Client: The site on this Yersinia fimbrial protein mixes charged side chains with hydrophobic patches, spread over strands and loops. How does an antibody Fv satisfy both kinds of surface?

Target: MMIRGIKRYAGVSLLFLSMALPPEAGAATSDTATIEVTLINNQPTCSLGFNGSNAASLNYDLGVISDGRKTHAPFTVDITCQGNTPVKTALKAKNQNGSLVAGNDIMVLPIDGNAGSSGPLLWLENNGKSVMLTGNDTDAFCIQTGINNSCHLSPVTEVSTSDPRGQISATIRFDVVYPA

Starting Fv: VH: EVKLHQSGAELVNPGASVKISCKAPGYETPSYYMEWVKQRPGHGLEWIGEINTYSGRTNYNEKFKDKATFTADTSSNTAYMQLSSLTSDDSAVYYCAKLRDHYWGQGTTVTVSS VL: DIELTQSPSSMYASLGERVTITCKASQDIDEVLNWFQQKPGKSPKTLIYHAKFLFDGVPSRFSGSGSGQDYSLIISSLEFEDMGIYYCLQGVETPLTFGGGTKLELK

Structure prediction before any mutation:
């Protein structure tokens, strides 16, 4: 997942940077985010796609991220299985480029290559519950049985005035799990 | 069962401050946010704000940003809300909640005497 | 801020009646909506989360539906213990906001 957004801190960009000591980075920044996902399917009876397509990747642009916590519009991961026999499927997700915190469901993202201390934060929710980003089969979510299974995932961001400004990107890998 | 335990009722003078505590168990709360909610008779429920007990980050409802201050002590798994410059409009029941975990505190009644 | 408008603000209903309470948001909230029940002198309790999922231990006569801006809580057959005040809450963005509440009383 690559997140892109412009942090708009009322007063911070306008007040602090124009009055500061050494040449601080200019107040004009653009923050963007994108989700990049790859497919691994060890049992080719089903295929993954995004938002109703057969695309093997999705670039989800979060746009400008405001201060505070926001749940963004969902995307779907679609599992399409061959034939008329329902298949039991689940998804697992793995953080590729951020740092996992606490319950291994939240990413702390670097901004423009600079390590952040405590944010910005990003996680994904499925039906109102955060998903683990460990890649472990035991952390799989969205267990469904059907010919066409669809998992709705909502990105959630939290940004504070103390977070560095710049471009944010996250990369998350989804894999199909076939539970017994 | 996991429960949130709040400090007891407060009877205070106008202009004073109170600090309400909310103790969570430290082992079975998968969400980071402690929410604070105000309830006055006839006014329903109002979200005051939240604190991320992992990072210390806060999100306040603008209506309450000059009234409420949140802190947390991770070593004791306790969140706090301080209410300052109390007036009669601050008389209410105050709840802590972990809304993503579906847990609520029992409520703390604050009464501001006139 | 996202405004939630609950309807009705109060109602009377008979035992066994089907009851519907609505919650309209001022913008699309992507089903990030919870329903709570509050009995007198008690804390709110979750009934429904994420618009349609029944919380553990809540009787199956409760259900939730909706999408976009329009959401409903349904009690299929009212029981005496269902009296109280019902609230919706959007959790999509801060500040989080509640509906005005619906007081449900026995006819």

Consultant: It has to balance polar pairing against the cost of stripping water from those groups. None of these binders has been made or assayed, so every structure and binding effect here is computed. Numbering is sequential along each chain.

Client: What does light T94M do?

Consultant: Predicted affinity falls sharply. Light Thr94, in CDR-L3, hydrogen-bonds to the backbone of target Arg69, partly through its own backbone. Methionine is longer and lacks the hydroxyl, either of which could matter, but the mutant has no reliable pose to inspect.

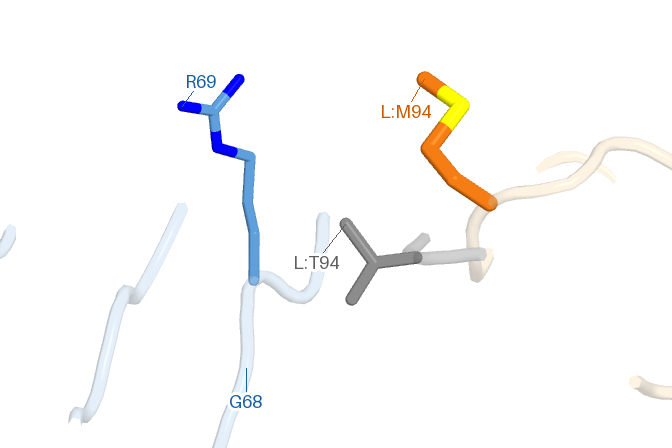
Light T94M beside target Gly68 and Arg69, with the old side chain gray, the new one orange and target residues blue. Each close-up shows one of several predicted models, with close polar atoms joined by dashes; only those that persist from model to model count as bonds in the text.

Client: And light E93V, next door?

Consultant: It is predicted to destabilize the complex severely. Light Glu93 lies against target Lys70 and forms a salt bridge with it. The mutant cannot be placed with confidence, plausibly because valine leaves that lysine without its charged partner.

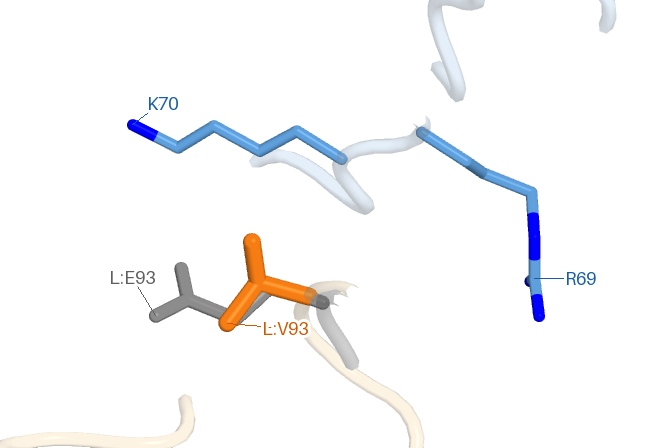
Light E93V with target Arg69 and Lys70.

Client: How about light V92L?

Consultant: Predicted binding is greatly reduced. Light Val92 rests on target Thr71 while its backbone hydrogen-bonds to that residue. Leucine's extra length may push the backbones apart, though no dependable structure emerges to confirm it.

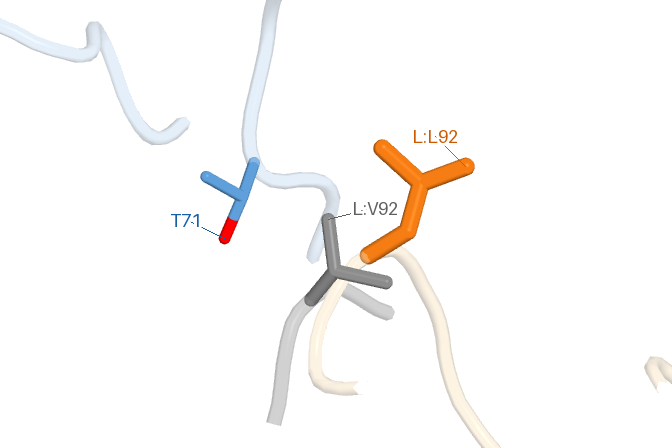
Light V92L with target Thr71.

Client: What happens with heavy N52L?

Consultant: Predicted affinity rises substantially, and this mutant becomes the parent sequence. Heavy Asn52, in CDR-H2, hydrogen-bonds to target Glu158, whereas leucine contacts target Ile106. Heavy Pro30 also meets target Ala102, while heavy Tyr32 lets go of target Ala102, Gly103 and Ile106. A nonpolar side chain may suit this hydrophobic patch, but the surrounding rearrangement could also contribute.

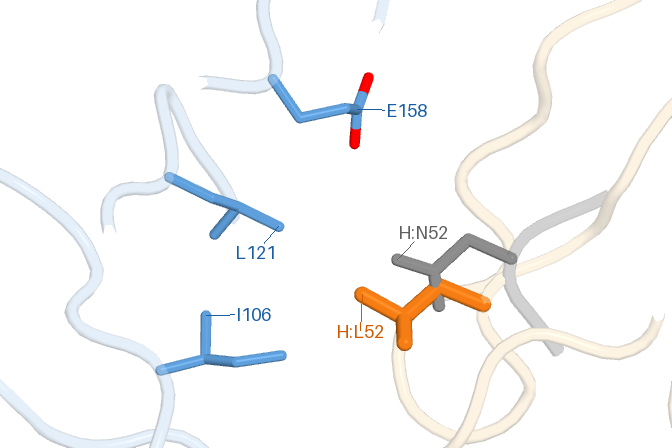
Heavy N52L among target Ile106, Leu121 and Glu158.

Client: What about light T94F?

Consultant: Predicted binding is much reduced, and the pose becomes uncertain. In the parent sequence, light Thr94 both touches target Arg69 and bonds to its backbone. Phenylalanine, like methionine, is bulkier and has no hydroxyl, suggesting that this position needs something small, polar or both.

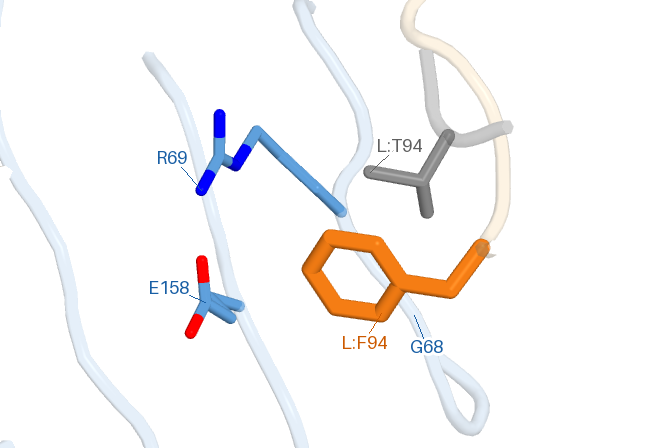
Light T94F near target Gly68, Arg69 and Glu158.

Client: How does light G91E fare?

Consultant: Predicted binding is essentially unchanged, so glycine stays. Light Gly91 only grazes target Arg69 and Thr71, while glutamate forms a salt bridge with Arg69. That arginine already pairs with heavy Glu35 and Glu50, so another acid may only repay the cost of shedding its water.

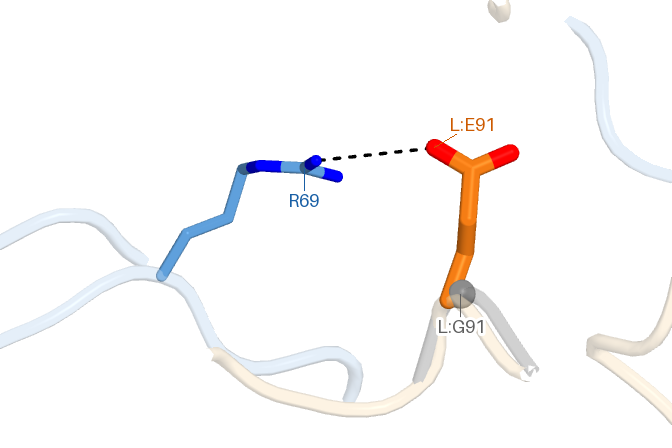
Light G91E with target Arg69.

Client: And light V32T?

Consultant: Predicted affinity holds about level, and valine is kept. Light Val32, in CDR-L1, sits against target Thr71. The similarly shaped but more polar threonine hardly reaches it, while light Asp30 picks up contact with target Pro74. These small shifts may offset each other.

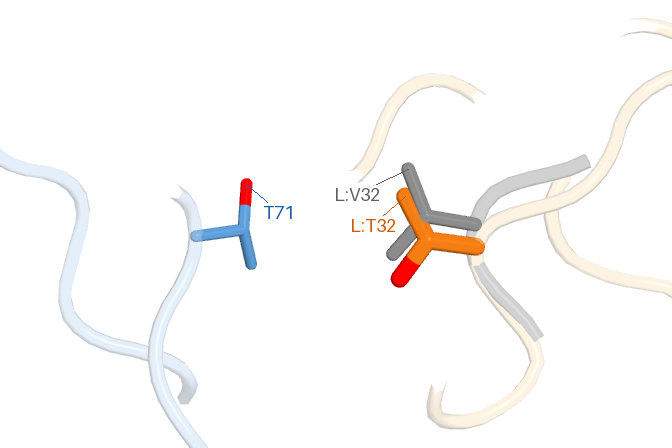
Light V32T with target Thr71.

Client: What does light V92A give?

Consultant: Predicted binding is improved, and the change joins the parent sequence. Alanine gives up valine's packing against target Thr71 but keeps the backbone hydrogen bond, and light Asp30 gains contact with target Pro74. Taken with the leucine result, this suggests that a smaller side chain lets the backbones meet more comfortably.

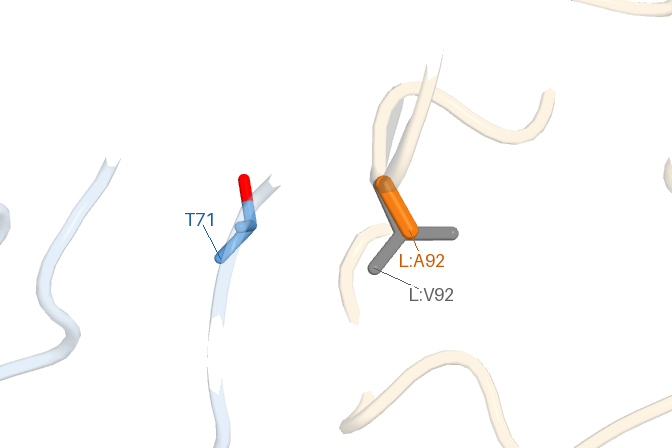
Light V92A with target Thr71.

Client: Heavy R57K keeps the charge. What is its effect?

Consultant: Predicted affinity falls steeply. Heavy Arg57, in CDR-H2, forms salt bridges with target Glu158 and Asp163, hydrogen-bonds to the backbones of target Ser118 and Glu158, and lies against target Ser118 and Leu121. The lysine mutant yields no trustworthy pose. Its single amino group probably cannot serve as many partners as arginine's broad guanidinium group.

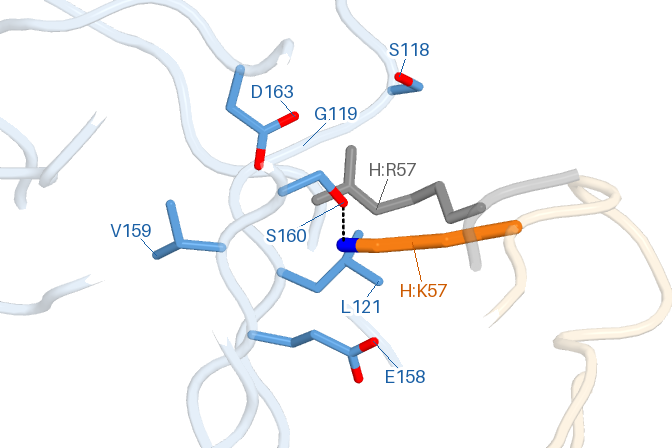
Heavy R57K among target Ser118, Leu121, Glu158 and Asp163.

Client: What about light D30Y?

Consultant: This change is predicted to stabilize the complex and is carried forward. Light Asp30, in CDR-L1, touches target Ala73 and Pro74, while tyrosine extends across target Thr71, His72, Ala73 and Pro74. New hydrogen bonds also link heavy Arg57 to target Ser118 and the light Ala92 backbone to target Thr71. An aromatic ring seems to cover this largely uncharged stretch better than a short acid.

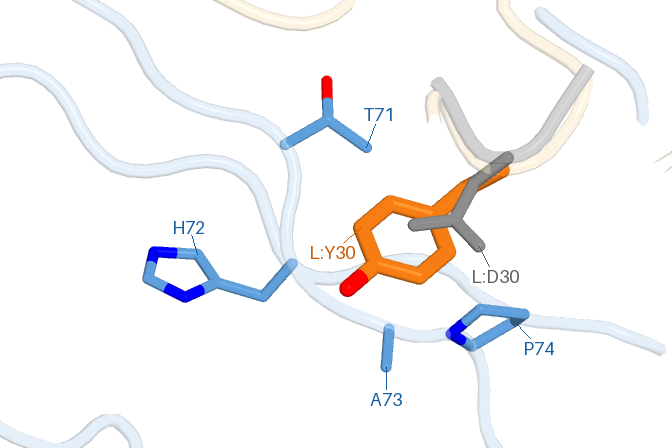
Light D30Y along target Thr71, His72, Ala73 and Pro74.

Client: And heavy N59H?

Consultant: Predicted binding is about the same, so asparagine remains. Heavy Asn59 leans on target Glu158. Histidine keeps that contact, adds a hydrogen bond to it and reaches target Gly68, while heavy Tyr54 gains target Val101. However, heavy Arg57 loses its bond to the target Glu158 backbone, which may cancel the gains.

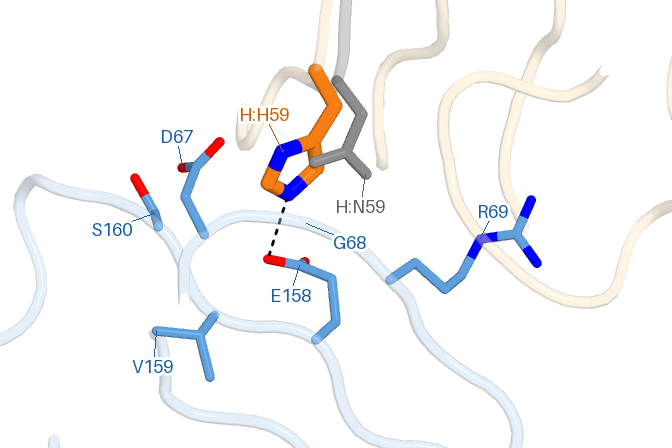
Heavy N59H near target Gly68 and Glu158.

Client: What does heavy L52Y do?

Consultant: Predicted affinity hardly moves, and leucine is retained. In the current parent sequence, heavy Leu52 merely brushes target Leu121, while tyrosine packs against target Ile106 and Leu121. Heavy Thr29 and Tyr33 gain contacts too, but heavy Glu50 ends up near the like-charged target Glu158. That repulsion may offset the fuller packing.

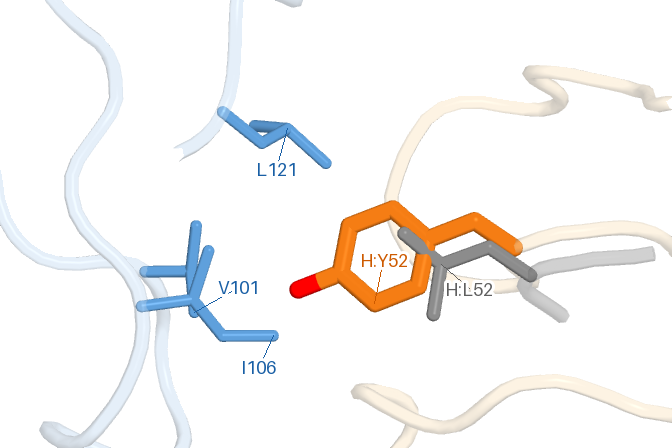
Heavy L52Y near target Val101, Ile106 and Leu121.

Client: How about light F53N?

Consultant: Predicted binding is effectively unchanged, and the change is not adopted. Light Phe53, in CDR-L2, rests on target Asn127, and asparagine hydrogen-bonds to it instead. Meanwhile light Tyr49 loses contact with target Lys129, and heavy Arg57 loses a bond to target Ser118. This spot appears to accept either kind of contact.

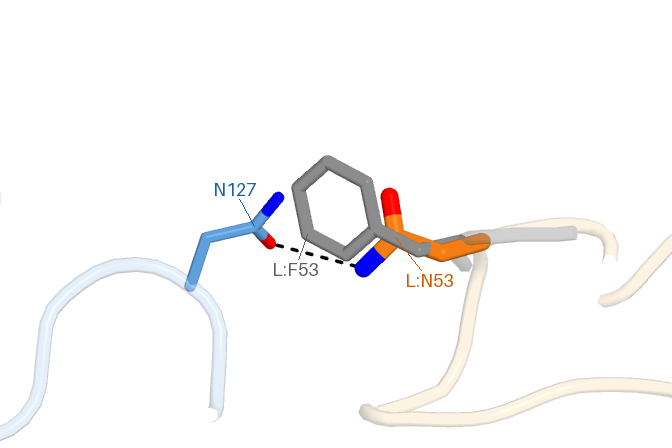
Light F53N with target Asn127.

Client: And heavy E35G?

Consultant: Predicted affinity stays roughly where it is, so the parent sequence keeps glutamate. Heavy Glu35, in CDR-H1, forms a salt bridge with target Arg69, while glycine makes no lasting contact. Heavy Arg100 also trades its bonds to target Asp105 and Ser130 for packing on target Trp123. The contacts don't explain why this costs so little, though heavy Glu50 may be partner enough for the arginine.

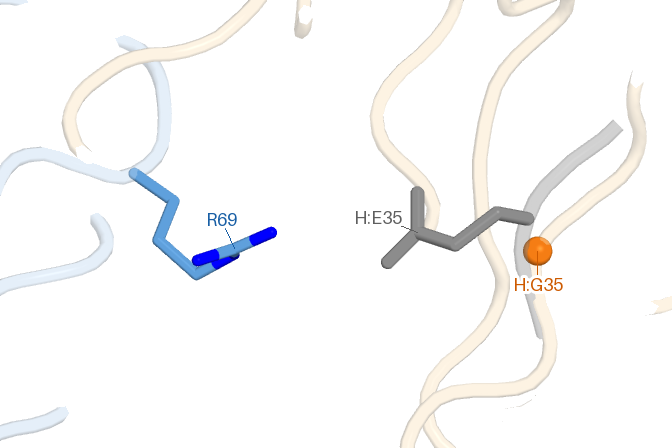
Heavy E35G with target Arg69.

Client: Which design comes out best overall?

Consultant: The one carrying heavy N52L and light D30Y/V92A. Its predicted affinity is far above that of the starting Fv, and its interface is modelled with confidence.

Final Fv: VH: EVKLHQSGAELVNPGASVKISCKAPGYETPSYYMEWVKQRPGHGLEWIGEILTYSGRTNYNEKFKDKATFTADTSSNTAYMQLSSLTSDDSAVYYCAKLRDHYWGQGTTVTVSS VL: DIELTQSPSSMYASLGERVTITCKASQDIYEVLNWFQQKPGKSPKTLIYHAKFLFDGVPSRFSGSGSGQDYSLIISSLEFEDMGIYYCLQGAETPLTFGGGTKLELK

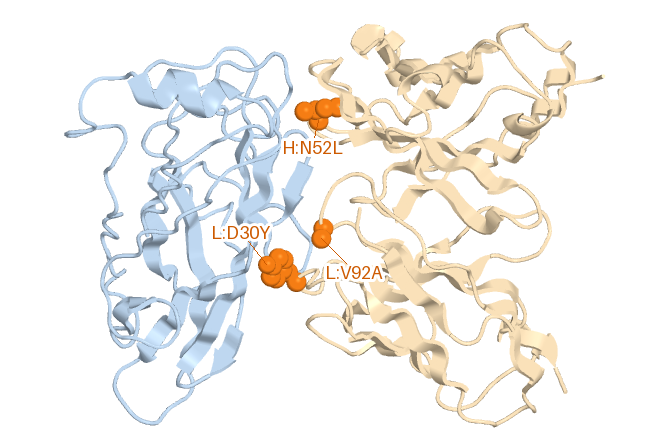
The whole final complex, with the target pale blue, the binder pale orange and the side chains that differ from the start as orange spheres.

Client: So what does this target want from a binder?

Consultant: The predictions favor a close fit of CDR-L3 along target Arg69, Lys70 and Thr71, with small alanine at light 92, glutamate at light 93 and threonine at light 94. They favor arginine at heavy 57, bridging target Glu158 and Asp163, and tyrosine at light 30, covering target Thr71 through Pro74. At heavy 52, near target Ile106 and Leu121, leucine or tyrosine suits better than the original asparagine.

Adding or removing one acid around target Arg69 makes little predicted difference, as do the changes tried at light 32, light 53 and heavy 59. The predictions argue against extra bulk at light 92 or 94, losing the acid at light 93, and treating lysine as a stand-in for heavy Arg57.